Researcher: The target is a type II toxin-antitoxin system RelE/ParE family toxin from Gemmatimonadota, possibly one domain of it: MKQARFQIRYEPEVTGFIAKLAKVPQKQVERDFEKLAGRGLKARPPLTGHIEGPIWELRSKVAGYGLYRIFYYRDGAASFHAFYPYHKKDNRLPNRVRVEVLGRYEQLTGKKP

The starting antibody Fv, numbered sequentially along each chain, is: VH: EVKLVESGGGLVKPGGSLKLSCTASGIKVSNNYMSWVRQIPEKRLEWVASITFNGSIYYPDSVKGRFTISRDNVRNILYLQMSSLRSEDTALYYCARNSNLDYWGQGTLVTVSS VL: DIVMTQAAFSNPVTLGTSASISCRSTKSLLLSILGASLYWYLQKPGQSPQLLIYQLSIRASGVPDRFSSSGSGTDFTLRISRVEAEDVGVYYCAQFFKYLYTFGGGTKLEIK

Predicted structure:
């Protein structure tokens, strides 16, 4: 049986962040979300990366803009929940952002990562 | 069970100031996207302020520079400091949780009148 | 700026029949992710607004399946099948765009 396309649920912080992007990175992030929905659990690097426990990131590298990172987790059989956007032109992920992502996951789910 | 209780509303003269409180239980305001939304009686709803869990703050142009959203994470209270109040700020002010605004308090009435 | 437009009143409906409430935005939702920010709220008489639908078509917890929402472009519709007396109130659509919420003016649903 063919794997169903994943539904992606978005926190409004994520949709608001994407809506404010310049056109080029906006289009790339949107294309990468469509790839994530189509690939589901088969999504792999460089499109995605594992962060900690159930938490993954969608990665959109855009020349001249750096790396856009949008954190998500699986919240159903064929569903992802995108909940935390991050971008700095420096492609590193600061530890304080990692801590914030883990805290937000716990708040949304009631579970520790 | 989530509970949001707004307080601090009342009568104030134009040009005056007022600080609203939203006391939360069953959630932490520090871990939520929190908003203030107002309703002029029998008129549309108008969003007036939000604070994200990471501290980013947003306002519409109608209140920017006059209203300040803030929170006390220890006491679990969301605030709206209003200054330079105008008659058009008269409304019932609700606090609402998370980015879907999926739970609203009962509101506190602010009347700006000479 | 996105403006959300609703008619102020629906035609009064007979209990058990269907009702539809329209909402129009001034900006087309050309991208599927922007449509994910569409909401419907109900304000019953004397009560605070309550979330009915988020992300265009997803019912909030506890909302019966006789409520549904669809739309595309600039036009959105909330459909209520088998209207009940408790459905009386004002229905608001809302959009989240660039960190700003905007609400429609509300549509009052009345029972004959």
């Amino acid at each position: 049986m063919k794997q169903a396309r994943f539904q992606i649920r978005y926190e409004p912080e994520v949709t608001g962040f994407i809506a404010k992007l310049a056109k080029v990175p906006q289009k790339q992030v949107e294309r990468d979300f469509e790839k994530l929905a189509g690939r589901g659990l088969k999504a792999r690097p460089p499109l995605t990366g594992h962060i900690e426990g159930p938490i993954w990131e969608l990665r959109s590298k855009v020349a001249g803009y750096g790396l856009y990172r949008i954190f998500y987790y699986r919240d159903g059989a064929a569903s992802f929940h995108a909940f935390y956007p991050y971008h700095k032109k420096d492609n590193r992920l600061p530890n304080r952002v990692r801590v914030e992502v883990l805290g937000r996951y716990e708040q949304l789910t009631g579970k520790k990562p | 069970e989530v509970k949001l209780v707004e307080s601090g509303g009342g009568l104030v003269k134009p040009g005056g100031s007022l600080k609203l409180s939203c006391t939360a239980s069953g959630i932490k305001v520090s871990n939520n996207y929190m908003s203030w939304v107002r309703q002029i009686p029998e008129k549309r709803l108008e969003w007036v302020a939000s604070i994200t869990f990471n501290g980013s703050i947003y306002y519409p142009d109608s209140v920017k520079g006059r209203f300040t959203i803030s929170r006390d994470n220890v006491r679990n209270i969301l605030y709206l400091q209003m200054s330079s109040l105008r008659s058009e700020d008269t409304a019932l002010y609700y606090c609402a949780r998370n980015s879907n605004l999926d739970y609203w308090g009962q509101g506190t009435l602010v009347t700006v009148s000479s | 700026d996105i403006v959300m437009t609703q008619a102020a009143f629906s035609n009064p409906v007979t209990l058990g029949t269907s009702a539809s409430i329209s909402c129009r935005s001034t900006k087309s939702l050309l991208l599927s992710i922007l449509g994910a920010s569409l909401y419907w709220y109900l304000q019953k008489p004397g009560q605070s607004p309550q979330l009915l639908i988020y992300q265009l078509s997803i019912r909030a917890s506890g909302v019966p399946d006789r409520f549904s929402s669809s739309g595309s472009g600039t036009d959105f519709t909330l459909r209520i099948s088998r209207v009940e007396a408790e459905d009386v109130g004002v229905y608001y659509c809302a959009q989240f765009f660039k960190y700003l919420y905007t609400f429609g003016g509300g549509t009052k649903l009345e029972i004959k």

Modeller: Every structure and binding effect here is predicted, and nothing has been measured.

Researcher: The first candidate has threonine in place of VH Lys28, tyrosine in place of VH Asn31 and asparagine in place of VL Ile33. What happens?

Modeller: In CDR-H1, Lys28 has no stable contact, while Asn31 rests on the target's Gln107 and hydrogen-bonds to it through the backbone. Ile33, in CDR-L1, lies against the target's Tyr10, Glu30 and Phe33. The candidate is predicted to bind better and becomes the working design. VH Thr28 makes a backbone hydrogen bond to Gln107, VH Tyr31 covers the target's Gly103 and Gln107, and VL Asn33 hydrogen-bonds to its Glu34. Any of these could contribute.

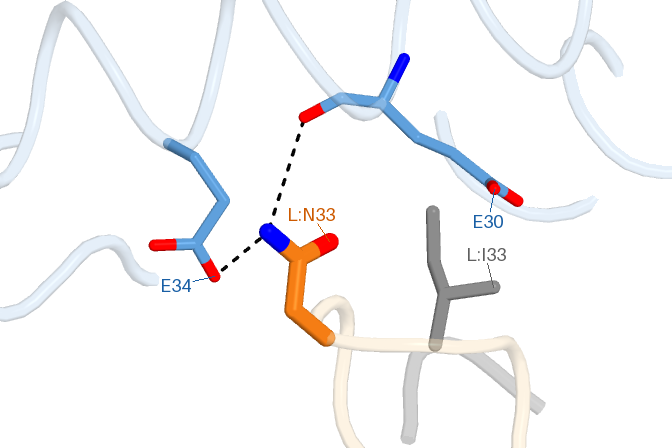
Asparagine (orange) in place of VL Ile33 (gray), with the target's Glu30 and Glu34 (blue). Here and below, any dashes link polar atoms that lie close in one sampled model; the discussion ignores those that don't recur across predictions.

Researcher: What about lysine in place of VH Tyr33, glycine in place of VH Asn54 and phenylalanine in place of VL Tyr99?

Modeller: Tyr33 leans on the target's Glu13, and Asn54 grazes its Tyr84 and Glu100. Tyr99, in CDR-L3, lies along the target helix at Glu13, Gly16, Phe17 and Lys20, hydrogen-bonding to the Glu13 backbone. This candidate is far less likely to bind, by the model, and has no reliable pose. Phenylalanine lacks tyrosine's hydrogen-bonding hydroxyl, but the other mutations could matter as much.

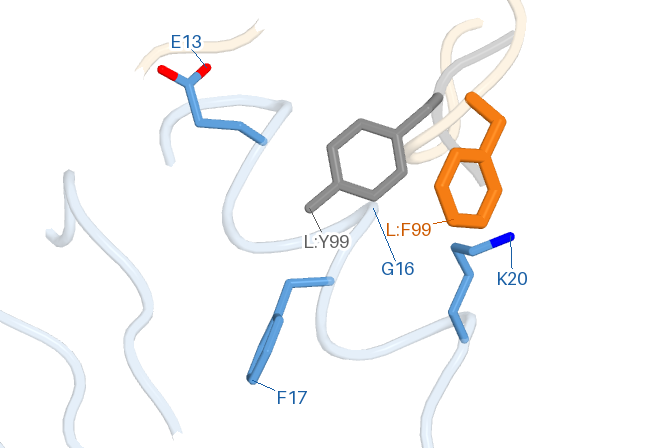
Phenylalanine in place of VL Tyr99, overlaid on the earlier pose with the target's Glu13, Gly16, Phe17 and Lys20.

Researcher: Suppose we put asparagine in place of VH Tyr31, aspartate in place of VH Asn54 and isoleucine in place of VL Asn33.

Modeller: That restores two starting residues, giving up those that meet the target's Gly103, Gln107 and Glu34, and changes Asn54 near its Glu100. Predicted binding is much worse, with no dependable placement. Aspartate might repel Glu100, though its effect cannot be separated from the reversions.

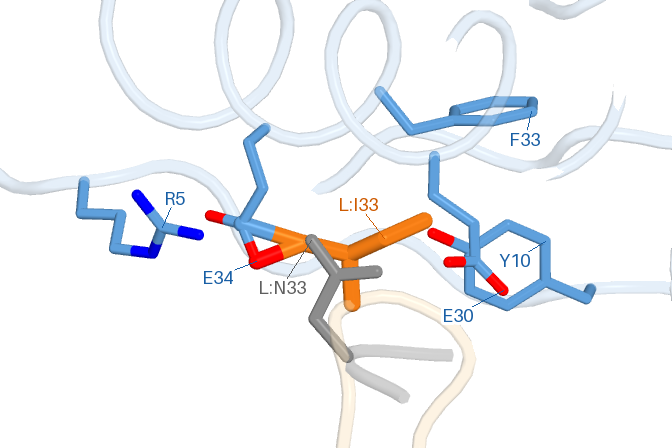
Isoleucine in place of VL Asn33, near the target's Tyr10, Glu30, Phe33 and Glu34.

Researcher: And glycine in place of VH Ser99?

Modeller: This CDR-H3 serine hydrogen-bonds to the target's Glu11 and Glu13 and touches Pro12. The mutation is predicted to boost binding, so it joins the working design. Glycine only brushes those residues, and the contacts don't explain the gain. Perhaps the loop benefits from more room or backbone freedom where the target's helix begins.

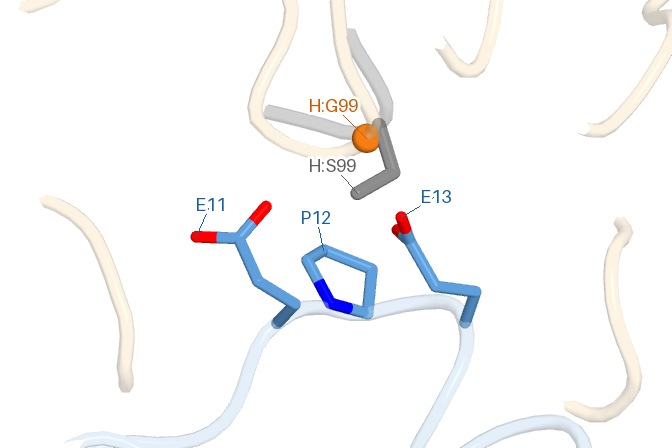
Glycine in place of VH Ser99, beside the target's Glu11, Pro12 and Glu13.

Researcher: How does isoleucine in place of VL Leu100 fare?

Modeller: Leu100, in CDR-L3, has no lasting contact with the target. The two designs are about level by the score, so leucine stays. Isoleucine makes no steady contact either, and although a couple of contacts appear elsewhere, exchanging similar hydrophobic side chains here seems to matter little.

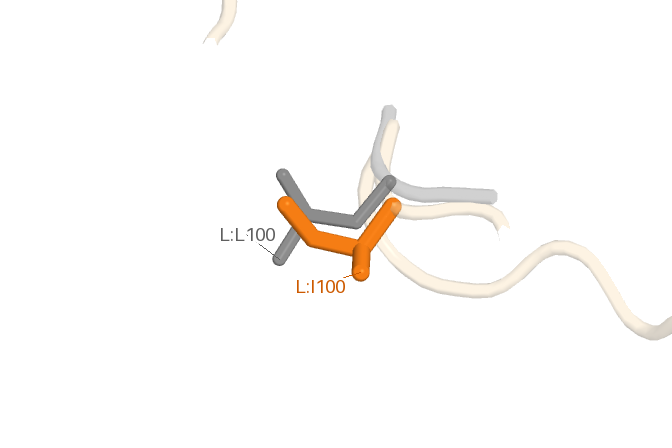
Isoleucine in place of VL Leu100, with no target residue close enough to draw.

Researcher: What does proline in place of VL Gln55 do?

Modeller: Gln55, in CDR-L2, hydrogen-bonds to the backbone of Ile8 and Tyr10 in a target strand and rests against Tyr10. With proline, the design is predicted to bind worse. The position loses its hold on the target, and new hydrogen bonds from CDR-H3 apparently don't compensate. Glutamine's amide can both donate and accept hydrogen bonds, which probably suits exposed strand backbone.

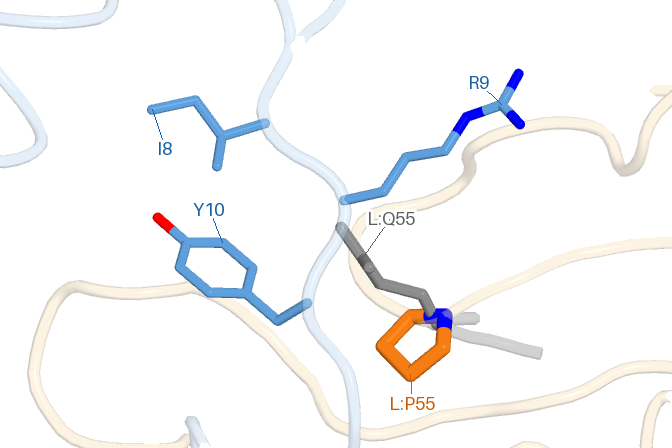
Proline in place of VL Gln55, with the target's Ile8, Arg9 and Tyr10.

Researcher: And tyrosine in place of VL Gln55?

Modeller: It replaces the same link to the target's Ile8 and Tyr10. This candidate is far inferior by the score, and its pose is uncertain. A hydroxyl on a rigid ring probably cannot reproduce the amide's geometry.

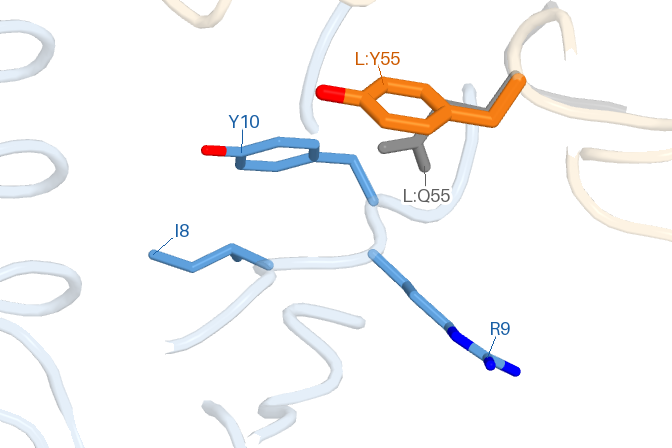
Tyrosine in place of VL Gln55, overlaid on the earlier pose with the target's Ile8, Arg9 and Tyr10.

Researcher: Consider glutamine in place of VH Asn32, aspartate in place of VH Tyr58 and histidine in place of VL Tyr99.

Modeller: Asn32 skims the target's Arg104 and Gln107, and Tyr58 its Lys20. Tyr99 sits on the target helix, bonding to the backbone of Glu13 and Phe17. Together the mutations are predicted to diminish binding sharply, and no trustworthy pose emerges. The shorter histidine may miss those backbone partners, but it isn't tested alone.

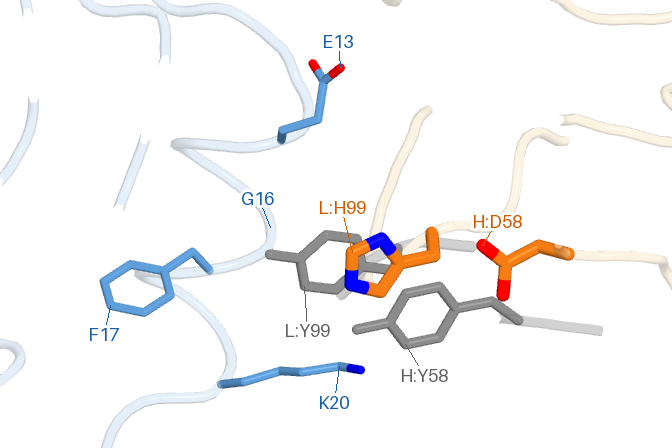
Histidine in place of VL Tyr99 and aspartate in place of VH Tyr58, with the target's Glu13, Gly16, Phe17 and Lys20.

Researcher: What about proline in place of VH Phe53?

Modeller: Phe53, in CDR-H2, presses against the target's Glu13, Tyr84 and Arg104. The candidate is more likely to bind, by the model, and becomes the working design. Proline keeps only the Arg104 contact, while VH Asn32 gains a hydrogen bond to the target's Gln107 and VL Phe96 meets its Gly16. A compact, rigid residue may let the neighbouring loops settle better.

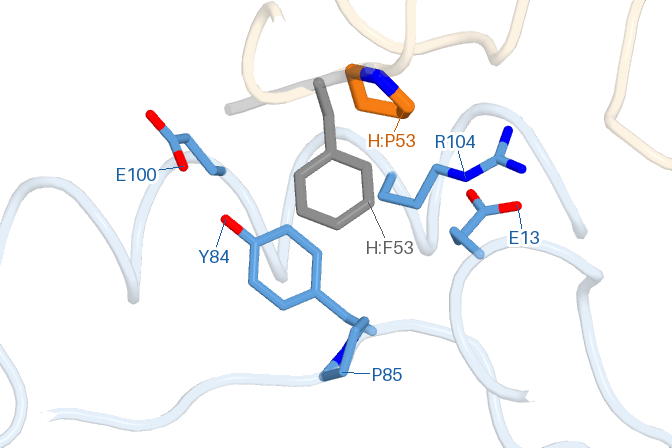
Proline in place of VH Phe53, near the target's Glu13, Tyr84 and Arg104.

Researcher: How about tyrosine in place of VH Asn32?

Modeller: Asn32 now hydrogen-bonds to the target's Arg104 and Gln107. The model makes this candidate much less likely to bind. Tyrosine lies against Gln107 and bonds to its backbone, but no longer engages Arg104. VL Phe96 and VL Tyr99 also lose contacts, so the binder may sit less well overall.

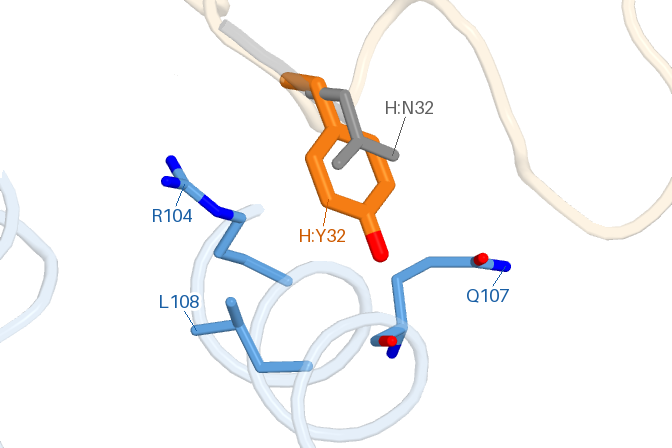
Tyrosine in place of VH Asn32, with the target's Arg104, Gln107 and Leu108.

Researcher: And tyrosine in place of VL Ile58?

Modeller: Ile58, in CDR-L2, rests on the target's Arg9. Binding is predicted to be far worse. Tyrosine keeps that contact and adds a hydrogen bond to the target's Gln7, but VH Thr28 loses a bond to Gln107 and VL Phe96 leaves Gly16. Fitting the ring may shift the binder at the expense of distant contacts.

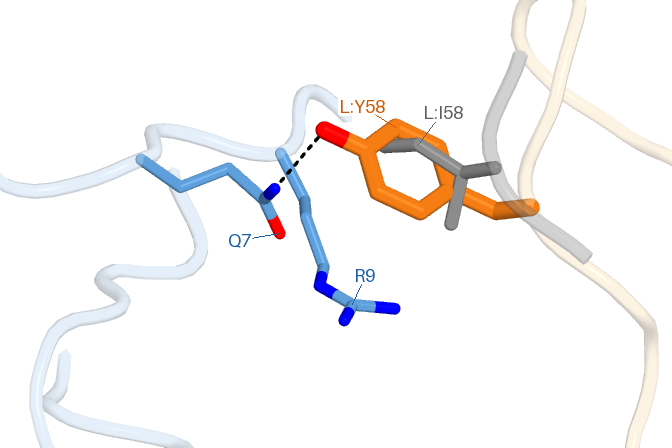
Tyrosine in place of VL Ile58, beside the target's Gln7 and Arg9.

Researcher: What comes of leucine in place of VH Asn100?

Modeller: This CDR-H3 asparagine sits against the target's Pro12. By the score, the candidate is greatly inferior. Leucine loses Pro12 and only grazes the target's Arg9, while VH Asn32 and VL Phe96 each drop a contact. A hydrophobic side chain may suit these charged surroundings poorly.

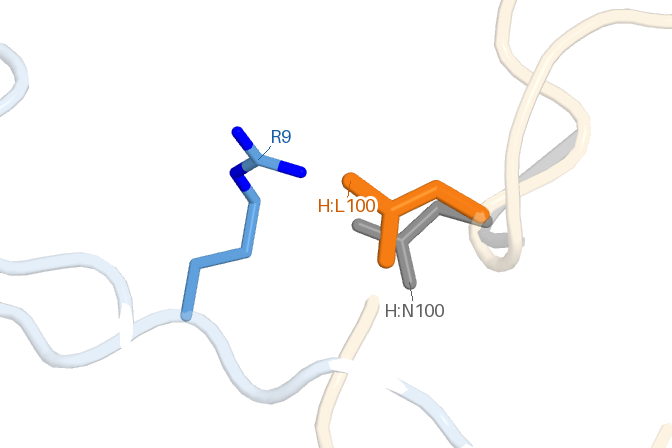
Leucine in place of VH Asn100, with the target's Arg9.

Researcher: Take tyrosine in place of VH Asn98, histidine in place of VL Asn33 and isoleucine in place of VL Tyr99.

Modeller: Asn98 hydrogen-bonds to the target's Arg104, Asn33 touches its Glu30 and Glu34, and Tyr99 spans its helix from Glu13 to Lys20. The combination is predicted to diminish binding greatly and cannot be placed with confidence. Three contact sites change at once, so none can be singled out.

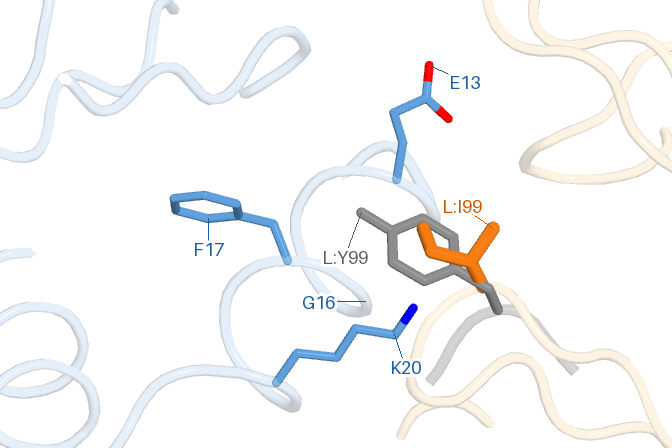
Isoleucine in place of VL Tyr99, with the target's Glu13, Gly16, Phe17 and Lys20.

Researcher: What about leucine in place of VH Thr52?

Modeller: Thr52, in CDR-H2, makes no consistent contact. Leucine is superior by the score and enters the working design. It reaches the target's Glu13, plausibly along that side chain's nonpolar stem. VH Tyr33 adds contact with the target's Pro12, and VH Asn32 with its Gln107. The closer fit seems to outweigh VL Gln55 losing its bond to Ile8.

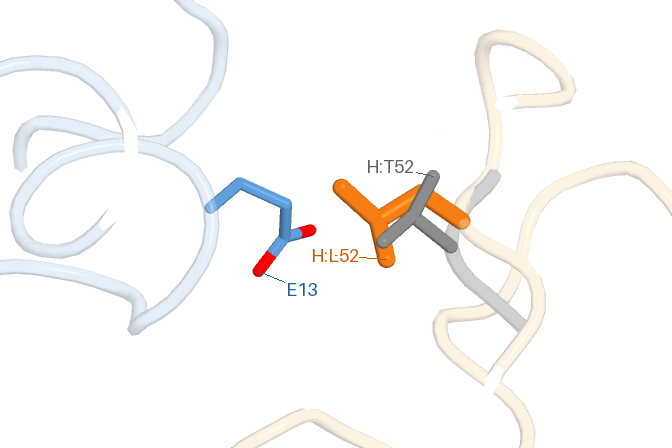
Leucine in place of VH Thr52, next to the target's Glu13.

Researcher: With that in, how does phenylalanine in place of VH Pro53 fare?

Modeller: Pro53 now touches the target's Glu13 and Arg104. Restoring the starting residue is predicted to make binding much worse. Phenylalanine keeps both contacts and regains Tyr84, but VH Tyr31, Asn32 and Tyr33 each lose one. The ring may hold CDR-H1 away from the target.

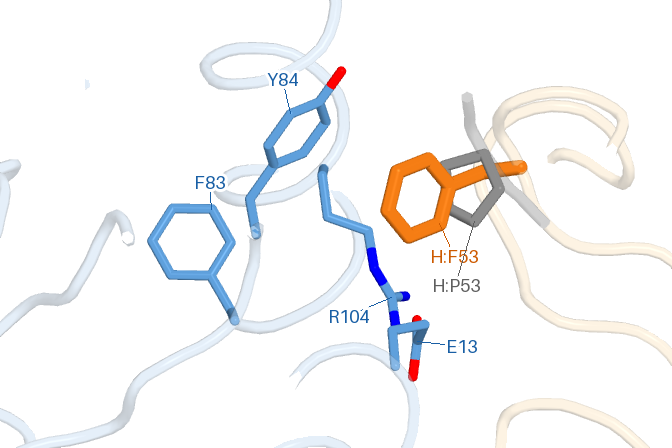
Phenylalanine in place of VH Pro53, among the target's Glu13, Phe83, Tyr84 and Arg104.

Researcher: And tryptophan in place of VH Pro53?

Modeller: Starting from the same Glu13 and Arg104 contacts on the target, this candidate is far less likely to bind, by the model. Tryptophan hydrogen-bonds to Glu13 and lies against Tyr84 and Arg104, yet VH Tyr31 and Asn32 again lose contacts. Both aromatics appear to gain locally at a cost to the adjacent loop.

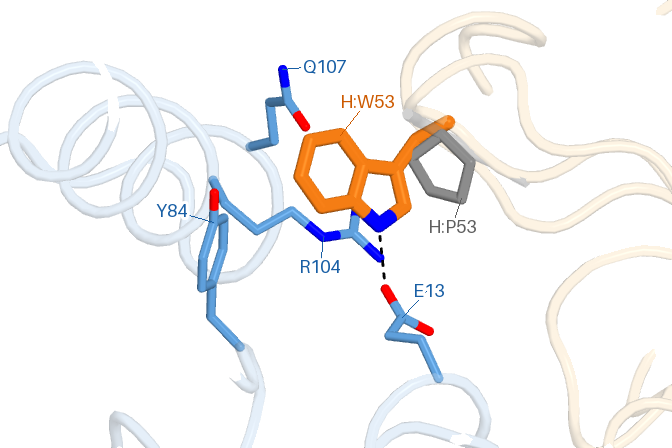
Tryptophan in place of VH Pro53, with the target's Glu13, Tyr84, Arg104 and Gln107.

Researcher: What does tryptophan in place of VH Asn32 do?

Modeller: Asn32 bonds to the target's Arg104 and Gln107 and nestles against the latter. Predicted binding is essentially unchanged, so asparagine stays. Tryptophan keeps a bond to Gln107 and lies against Arg104 and Leu108. VH Arg97 gains a salt bridge to the target's Glu11, while other VH contacts disappear. Size alone therefore can't explain the tyrosine result. Engaging both Arg104 and Gln107 may be what counts.

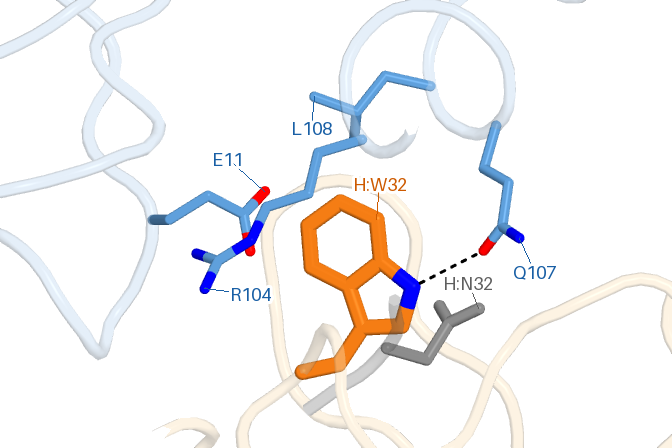
Tryptophan in place of VH Asn32, near the target's Glu11, Arg104, Gln107 and Leu108.

Researcher: And glycine in place of VL Gln55?

Modeller: Gln55 still hydrogen-bonds to the backbone of the target's Tyr10. Glycine is predicted to bind far worse. It makes no stable contact, and CDR-H1 loses some of its grip even as CDR-L1 gains contacts. As with proline and tyrosine, the likely problem is the missing amide.

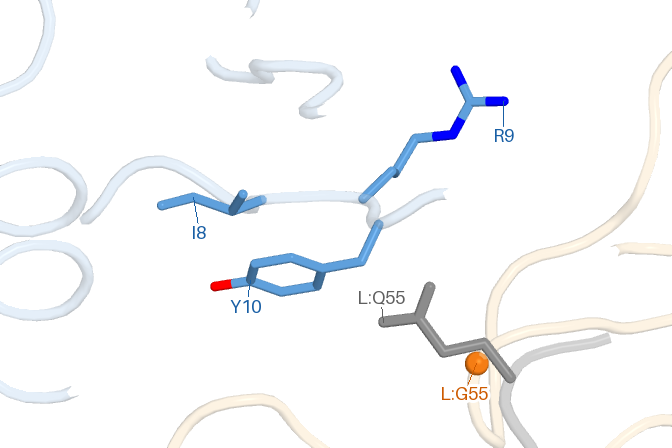
Glycine in place of VL Gln55, with the target's Ile8, Arg9 and Tyr10.

Researcher: Which design comes out best overall?

Modeller: The one carrying VH Thr28, Tyr31, Leu52, Pro53 and Gly99 with VL Asn33. It is predicted to bind far better than the start, with a confidently modelled interface. Its sequence is: VH: EVKLVESGGGLVKPGGSLKLSCTASGITVSYNYMSWVRQIPEKRLEWVASILPNGSIYYPDSVKGRFTISRDNVRNILYLQMSSLRSEDTALYYCARNGNLDYWGQGTLVTVSS VL: DIVMTQAAFSNPVTLGTSASISCRSTKSLLLSNLGASLYWYLQKPGQSPQLLIYQLSIRASGVPDRFSSSGSGTDFTLRISRVEAEDVGVYYCAQFFKYLYTFGGGTKLEIK

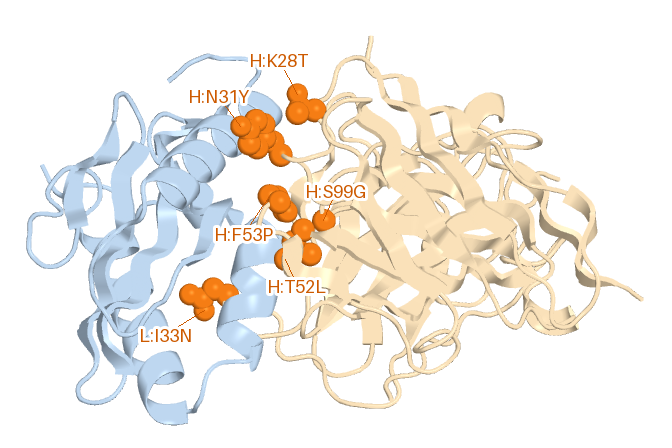
The whole final complex, with the target pale blue, the binder pale orange and side chains that differ from the start as orange spheres.

Researcher: So what does this target want from a binder?

Modeller: The predictions favor holding three areas together. The target helix bearing Arg104 and Gln107 takes hydrogen bonds from VH Thr28, Asn32 and Asn98, with the VH Tyr31 ring alongside. The helix from Pro12 to Lys20 takes packing from VH Tyr33 and Leu52 and from VL Phe96, Phe97, Lys98 and Tyr99. That last tyrosine also bonds to the backbone and looks worth keeping, although it is only ever changed in combination. The strand at Tyr10 favors an amide, VL Gln55, for its backbone, with VL Asn33 also bonding to Tyr10.

Compact residues are favored at VH 53 and 99, proline and glycine respectively, and leucine at VH 52. Avoid large aromatics at VH 53, tyrosine at VH 32 or VL 58, leucine at VH 100, and replacing VL Gln55. In these predictions, an added contact is of little use if the other loops lose their hold.